Changing an antibody Fv against a DUF1934 protein

The target is a DUF1934 domain-containing protein from Paenibacillaceae: MNHKQGVTITLESKQDGESIALTYSGEWFIKENSFYIRYAEQTELGEVRNLLRYEHQMLSHSRKGAVNSEQIYALGIRRSGYYDNKVVKFELDAHTSELLLLHNDEVMMDELPTKLPFTLEWTYDLFVGEQLTGQFSNRLIIQEG

The starting Fv, numbered sequentially along each chain, is: VH: QVQLQQSGPGLVKPSGTLSLTCAVSGASIRSDDVLSWVRQSPGRGLEWIGGIFIGLETVYSPSLKSRVTMSVDQPKNQFSLHLTSVTAADTAVYYCARQHPVNVYWGQGTLVTVSS VL: DIQLTQSPSSLSVSVGDRVTITCRASQAINGYIAWYQQKPGKAPKLLLYAVSNLQSGVPSRFSGSGSGTDFTLTISSLQPEDFATYYCQHNGAYPFFGGGTKVEIK

Predicted complex (target, then binder):
Amino acid sequence: MNHKQGVTITLESKQDGESIALTYSGEWFIKENSFYIRYAEQTELGEVRNLLRYEHQMLSHSRKGAVNSEQIYALGIRRSGYYDNKVVKFELDAHTSELLLLHNDEVMMDELPTKLPFTLEWTYDLFVGEQLTGQFSNRLIIQEG
Amino acid sequence: QVQLQQSGPGLVKPSGTLSLTCAVSGASIRSDDVLSWVRQSPGRGLEWIGGIFIGLETVYSPSLKSRVTMSVDQPKNQFSLHLTSVTAADTAVYYCARQHPVNVYWGQGTLVTVSS
Amino acid sequence: DIQLTQSPSSLSVSVGDRVTITCRASQAINGYIAWYQQKPGKAPKLLLYAVSNLQSGVPSRFSGSGSGTDFTLTISSLQPEDFATYYCQHNGAYPFFGGGTKVEIK
Repeated sequence: MNHKQGVTITLESKQDGESIALTYSGEWFIKENSFYIRYAEQTELGEVRNLLRYEHQMLSHSRKGAVNSEQIYALGIRRSGYYDNKVVKFELDAHTSELLLLHNDEVMMDELPTKLPFTLEWTYDLFVGEQLTGQFSNRLIIQEG
Repeated sequence: QVQLQQSGPGLVKPSGTLSLTCAVSGASIRSDDVLSWVRQSPGRGLEWIGGIFIGLETVYSPSLKSRVTMSVDQPKNQFSLHLTSVTAADTAVYYCARQHPVNVYWGQGTLVTVSS
Repeated sequence: DIQLTQSPSSLSVSVGDRVTITCRASQAINGYIAWYQQKPGKAPKLLLYAVSNLQSGVPSRFSGSGSGTDFTLTISSLQPEDFATYYCQHNGAYPFFGGGTKVEIK
């Protein structure tokens, strides 16, 4: 079994009709019942290392470096996370309404991808306390590097 | 050198909308910037209105949330404040601010008077 | 949300005095407190962030300390340019300011 593979990662994010697409080089690997996507962002503040972990109806996104943040997207559930840029720190919650794994434009039911390309899509509301502060729809496309 | 230049009307009628714009020069608005508006009533302390965490979310003061909207125009390197249904209690000096981790840059301040 | 109470609301002091200003949070916080200086007709100026970190260009006579609910700004030997109003701010999700402390000449 291939434990890791170089990939091209395209992240498309939509908020309130505005969309942004960013492309990274990174790694994809499978371990037990999870797959992982790992890539580095180069920012004006320094490097930010990203780790995404997907397992049955849950996606976690960890950012470490110039910014530290963690967020969990569990389908149908509101989960707490945080954002910390070393000057400002706060907790925020994500309530995830959609989390889909796709291959050849078809939803993969409770399976992990074994071939590239594949797409991960998720939709969530962000809350700070009781205040809805944002609604997001993300699309992560993983292709051979 | 980073500078923030505010613009917008200094007189607004009751029940109208307060609208201010903050233009950033010397640097581009980027991911992980925090763009905020703060106001200060005459002879009073500082009151945080809201903040845009670029690439993350927009958060408003709970006391103003129903009347406030903030937005960013990244191509024009500007961000804006809109406060609806104003009353005399909204009379204040309004400041914009840009925080890029430890550096905080402020606009010059705009006195907005709500009067008929 | 976290409320900040500053004390005292004002001080009358002389050049050379040691000045201590207190900021109390309504509940324990992780110490992301900032301190600002504001002079009449001017925007606030950041002095300290994350409790005790001096902003670039701020004189070393300014210091910050504290944890939990109680935080302090200290000016070790007041200078003529330090007469101003000082604000604390908790840099959380709702970064409210304290009510301010006016430091004025005796």

All structures and binding effects described here come from prediction, not measurement.

The first variant is heavy Thr58Ile + light Gly92Val. Heavy Thr58 grazes target Thr133, and light Gly92 lies lightly against target Val88, Lys89 and Phe90. Should these changes be made, recognition of the target is predicted to deteriorate. No reliable complex emerges. A branched valine may crowd a spot that suits glycine, though either change could be responsible.

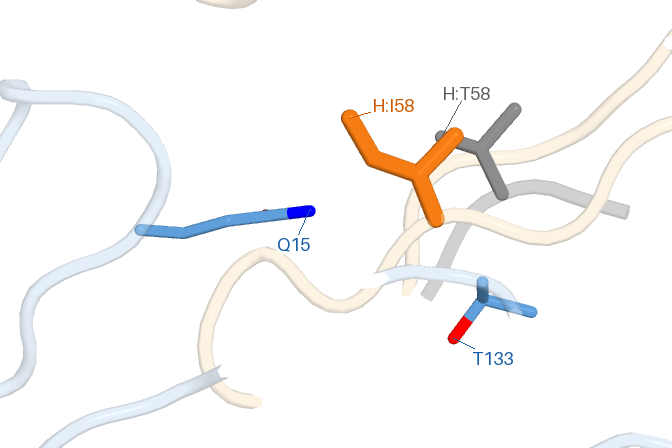
Heavy Thr58Ile near target Gln15 and Thr133, with the old side chain gray, the new one orange and target residues blue. These views use one predicted model apiece and draw its polar contacts as dashes; the discussion ignores those that don't recur across predictions.

Next comes light Ala50Met + light Asn91Tyr. Light Ala50 just reaches target Lys86, while light Asn91 rests on target Val88 and shares a backbone hydrogen bond with target Lys89. The predicted effect on binding is a probable impairment. The binding arrangement becomes uncertain. Both replacements are larger, so crowding against this target loop is plausible.

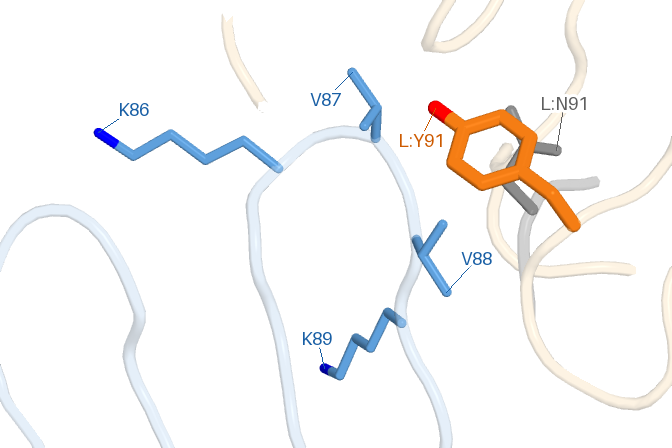
Light Asn91Tyr beside target Lys86, Val87, Val88 and Lys89.

Heavy Phe53Tyr + light Asn91Thr alters that same asparagine and a heavy-chain ring lying against target Val88 and Phe90. For binding, the prediction is strongly favorable. Heavy Tyr53 keeps both hydrophobic contacts. Light Thr91 keeps the asparagine's contacts and adds a hydrogen bond to the backbone of target Val87, suggesting that a compact polar side chain fits well here. The two changes share the credit, and this variant becomes the parent sequence.

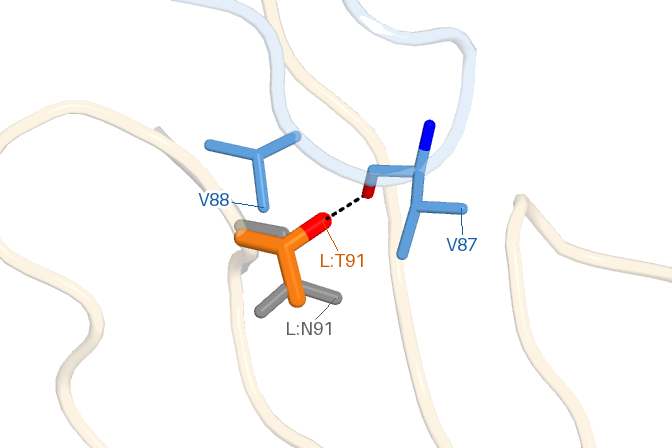
Light Asn91Thr beside target Val87 and Val88.

Heavy Tyr53Leu + light Gly92Asp replaces the ring on target Val88 and Phe90, along with the glycine skimming target residues 88 to 90. If this pair is engineered into the binder, the target is expected to find it a much looser partner. Heavy Leu53 trades target Val88 for Tyr83, and light Asp92 lies near target Glu91, where like charges probably repel. The Fv shifts, making new contacts through heavy Ser31 and Asp32 but losing the salt bridge from heavy Arg30 to target Glu44 and the hydrogen bond from heavy Glu57 to target Thr133.

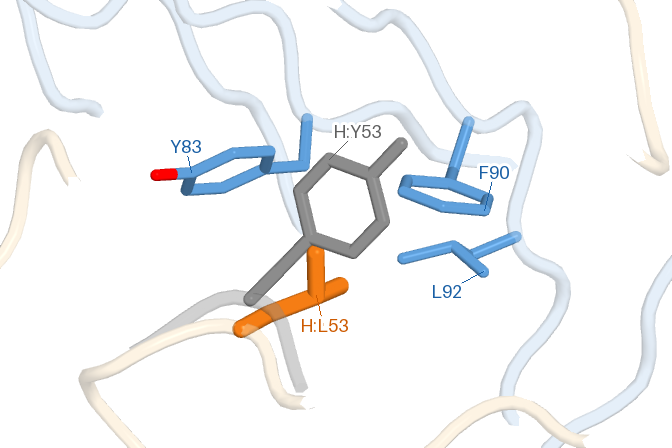
Heavy Tyr53Leu near target Tyr83, Phe90 and Leu92, with the old binder laid onto the new pose.

In heavy Tyr53Leu + heavy Glu57Pro, the same ring goes together with a glutamate that contacts target Phe90 and hydrogen-bonds to target Thr133. The computed verdict is reduced binding. The leucine again exchanges target Val88 for Tyr83. Heavy Pro57 meets target Leu126 and Thr133 but makes no hydrogen bond, and the backbone bond between heavy Thr58 and target Thr133 disappears. Proline may distort the pairing with this target strand.

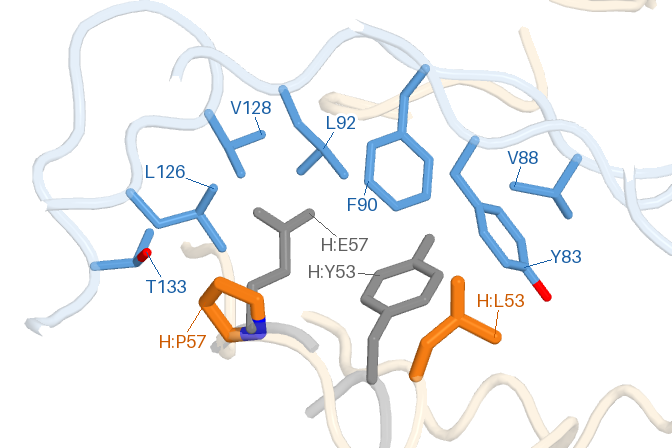
Heavy Glu57Pro and heavy Tyr53Leu among target Tyr83, Val88, Phe90, Leu92, Leu126, Val128 and Thr133.

Light Gly31Arg + light Thr91Leu changes a glycine at the fringe of target Lys89 and the threonine bonded to the backbone of target Val87 and Lys89. If these are introduced, binding is predicted to weaken greatly. The Fv finds no dependable placement. Leucine has no hydroxyl to offer the backbone, and arginine brings positive charge toward a lysine; either could matter.

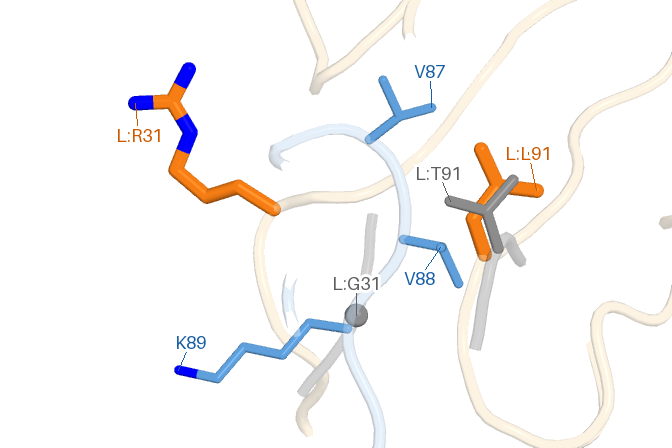
Light Thr91Leu and light Gly31Arg near target Val87, Val88 and Lys89.

Light Ala50Val + light Ala93Gly involves two alanines, the former brushing target Lys86 and the latter resting on target Phe90. Should both be replaced, modelled recognition deteriorates sharply. The complex is poorly defined. Glycine removes a methyl group from the target's aromatic ring and may loosen the light CDR3 loop, while valine adds bulk where space may be short.

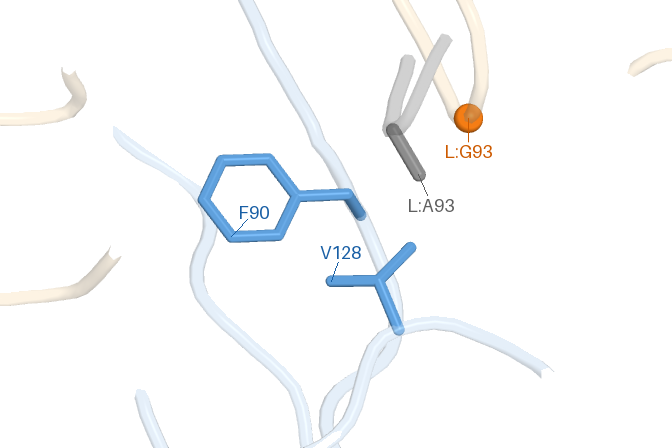
Light Ala93Gly near target Phe90 and Val128.

Consider heavy Gly55Ala + light Tyr94Phe. Heavy Gly55 has marginal contact with target Gln15 and Phe136, and light Tyr94 lies against target Val128 and hydrogen-bonds to its backbone. The forecast for binding is a probable large impairment. Light Phe94 contacts target Val128 and Gln131 but, lacking a hydroxyl, loses the bond. Heavy Ala55 has no lasting contact, and heavy Thr58 and Val59 let go of target Thr133. Hydrophobic contacts gained elsewhere apparently cannot replace these anchors.

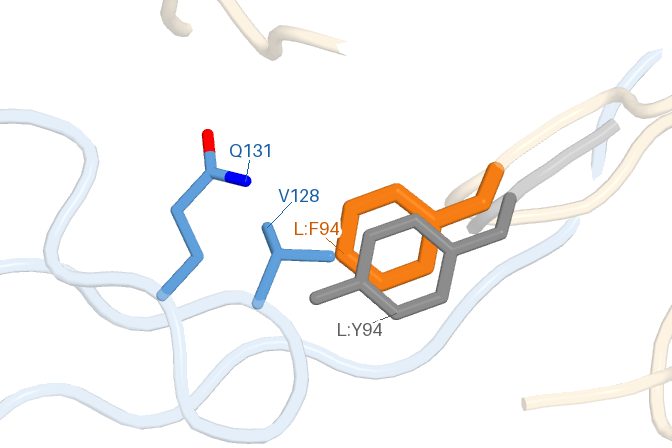
Light Tyr94Phe beside target Val128 and Gln131.

Light Tyr32Phe + light Tyr49Glu changes two tyrosines. Light Tyr32 hydrogen-bonds to target Asp84 and spreads across target residues 86 to 89, and light Tyr49 covers target Val87. The prediction is strongly unfavorable. No trustworthy structure results. The likely costs are the hydroxyl that serves Asp84 and the exchange of an aromatic cover on Val87 for a charge.

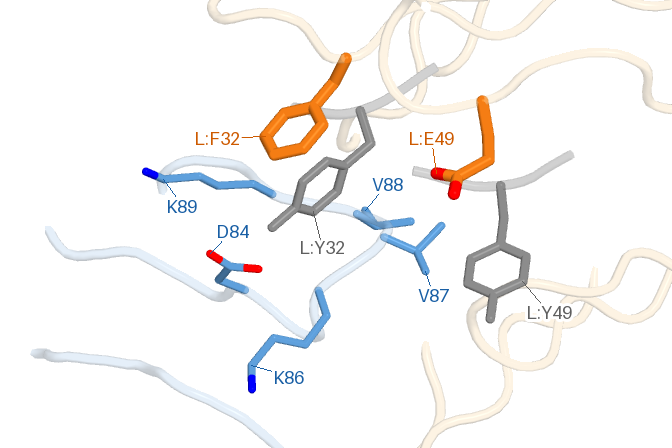
Light Tyr32Phe and light Tyr49Glu around target Asp84, Lys86, Val87, Val88 and Lys89.

Heavy Tyr53Glu + light Ala50Leu revisits the ring on target Val88 and Phe90 and the alanine beside target Lys86. With these changes, the target is expected to find the Fv a far looser partner. Its position is unresolved. A carboxylate probably suits that hydrophobic patch poorly. Light 50 has also fared badly with three larger residues, although never changed alone.

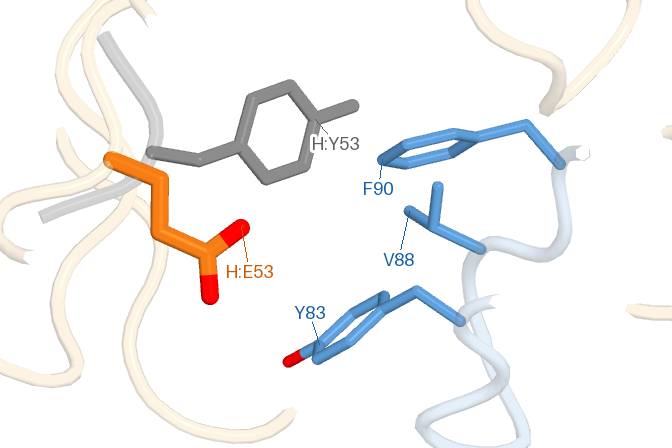
Heavy Tyr53Glu near target Tyr83, Val88 and Phe90, with the variant laid onto the earlier design's pose.

Heavy Gly55Arg + light Thr91Ile replaces the glycine near target Gln15 and Phe136 and the threonine on target Val88. The predicted verdict is greatly reduced binding. The Fv again has no convincing placement. Isoleucine is branched like threonine but larger and nonpolar, so light 91 may need smallness and polarity more than branching. Heavy 55 may equally need glycine's backbone freedom.

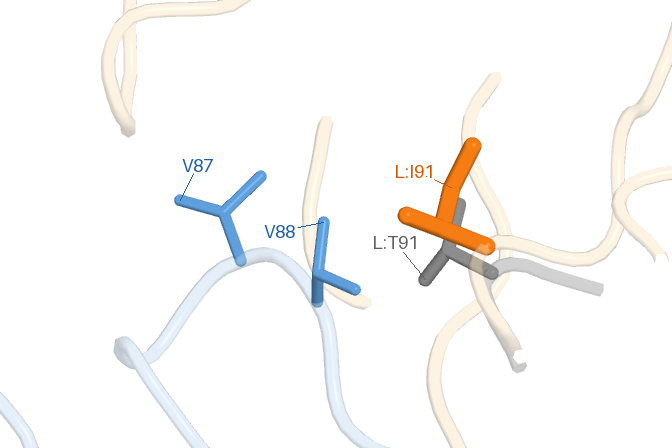
Light Thr91Ile beside target Val87 and Val88.

Heavy Arg30Ser + heavy Glu57Gln neutralizes an arginine salt-bridged to target Glu44 and the glutamate on target Phe90 and Thr133. If these are introduced, binding is predicted to improve. Heavy Gln57 keeps the glutamate's contacts and hydrogen bond, and a neutral amide may be easier to bury beside Phe90. Heavy Ser30 makes no consistent contact, however, and heavy Asp32 now lies near the like-charged target Glu44, so the contacts alone do not explain the gain. Both changes enter the parent sequence.

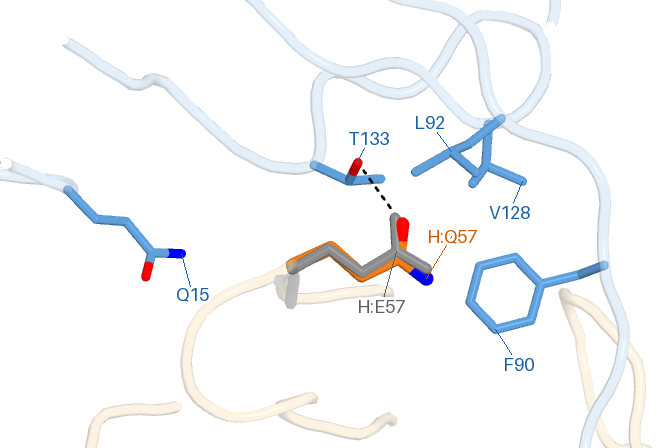
Heavy Glu57Gln among target Gln15, Phe90, Leu92, Val128 and Thr133.

Heavy Tyr53Asp + heavy Gln57Ser shortens two side chains that meet target Phe90, the tyrosine also touching target Val88 and the glutamine bonding to target Thr133. Should this pair be made, recognition is expected to deteriorate severely. Heavy Asp53 hardly reaches target Tyr83 and Phe90, and heavy Ser57 contacts only Thr133, without the hydrogen bond. Uncovering Phe90 from two sides is the likely cost.

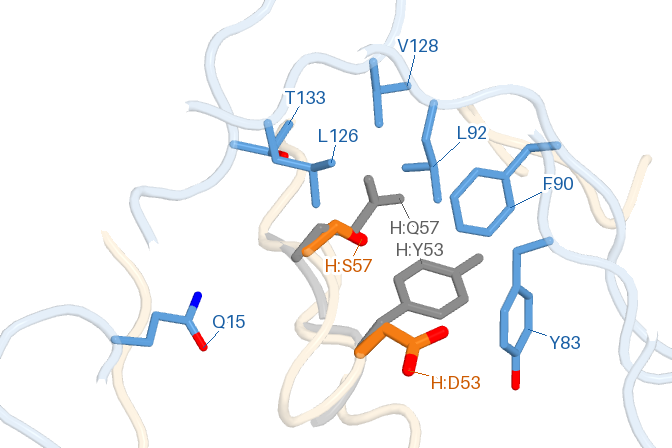
Heavy Gln57Ser and heavy Tyr53Asp among target Gln15, Tyr83, Phe90, Leu92, Leu126, Val128 and Thr133.

In heavy Leu56Gly + heavy Val59Ile, the leucine leans on target Tyr83 and the valine on target Thr133. The predicted effect is a probable major impairment. Heavy Gly56 makes a backbone hydrogen bond to target Gln15 and heavy Ile59 extends to target Val128, but heavy Tyr53 loses target Val88 and heavy Gln57 loses target Phe90. The leucine may fill space that keeps its neighbors seated.

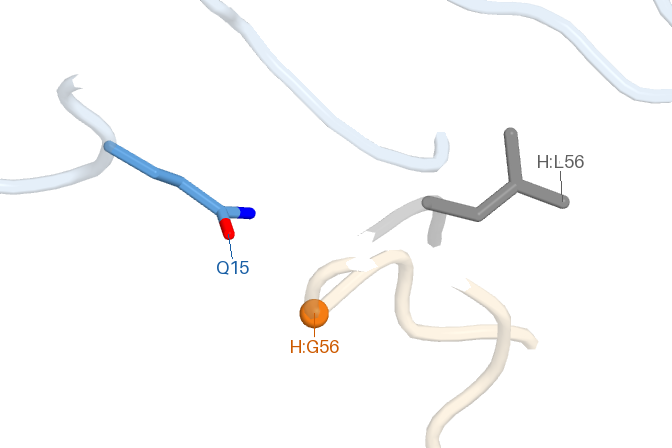
Heavy Leu56Gly near target Gln15, with the old binder laid onto the new pose.

Heavy Asp32Trp + heavy Pro101Ser changes the aspartate near target Glu44 and a proline resting on target Leu45. For binding, the prediction is favorable. Heavy Trp32 lies across target Arg63, Val67 and Tyr83, probably replacing a repulsion with broad packing, while heavy Ser101 only skims target Leu45 and Val87. Heavy His100 loses its hydrogen bond to target Glu44, but heavy Ser30 now contacts that residue, heavy Tyr53 reaches target Tyr83, and heavy Gln99 bonds to target Asn85. Both changes are kept, their separate effects unknown.

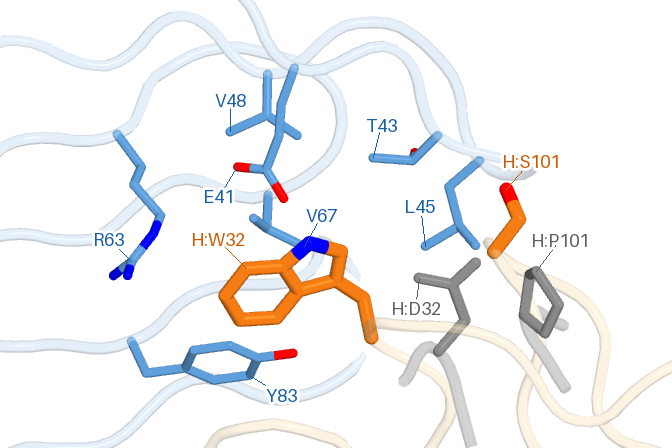
Heavy Asp32Trp and heavy Pro101Ser among target Glu41, Thr43, Leu45, Val48, Arg63, Val67 and Tyr83.

The best design overall, predicted to bind far better than the start, carries heavy Arg30Ser + Asp32Trp + Phe53Tyr + Glu57Gln + Pro101Ser and light Asn91Thr: VH: QVQLQQSGPGLVKPSGTLSLTCAVSGASISSWDVLSWVRQSPGRGLEWIGGIYIGLQTVYSPSLKSRVTMSVDQPKNQFSLHLTSVTAADTAVYYCARQHSVNVYWGQGTLVTVSS VL: DIQLTQSPSSLSVSVGDRVTITCRASQAINGYIAWYQQKPGKAPKLLLYAVSNLQSGVPSRFSGSGSGTDFTLTISSLQPEDFATYYCQHTGAYPFFGGGTKVEIK

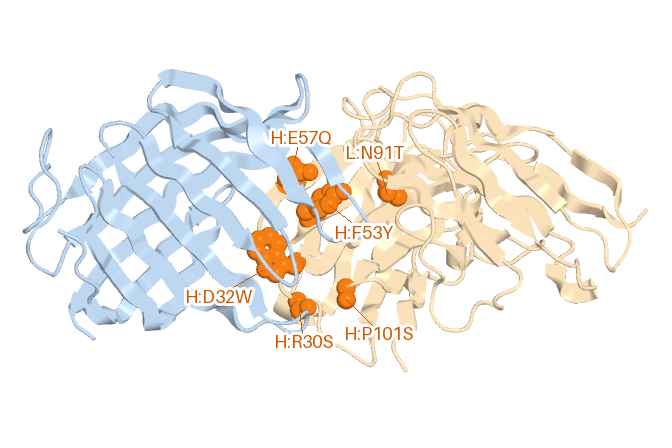
The whole final complex, with the target pale blue, the binder pale orange and side chains that differ from the start as orange spheres.

Because changes came in pairs, the preferences at single positions are inferences. The predictions favor hydrophobic cover over target Tyr83, Val88 and Phe90, supplied by an aromatic ring at heavy 53, leucine at heavy 56 and alanine at light 93, with tryptophan at heavy 32 extending it to target Arg63 and Val67. Along target residues 84 to 89, they favor tyrosines at light 32 and 49 and a small polar residue, preferably threonine, at light 91. Target Val128 and Thr133 appear to want hydrogen bonds, from light Tyr94, a long neutral side chain at heavy 57 and the backbone of heavy 58. Serine suffices at heavy 30, beside target Glu44.

The predictions disfavor leucine or acids at heavy 53, proline or serine at heavy 57, bulky side chains at light 91, and loss of the hydroxyls at light 32 and 94. They also favor leaving light Ala50 and the glycines at heavy 55, light 31 and light 92 small, since a slight contact need not mean there is room to grow.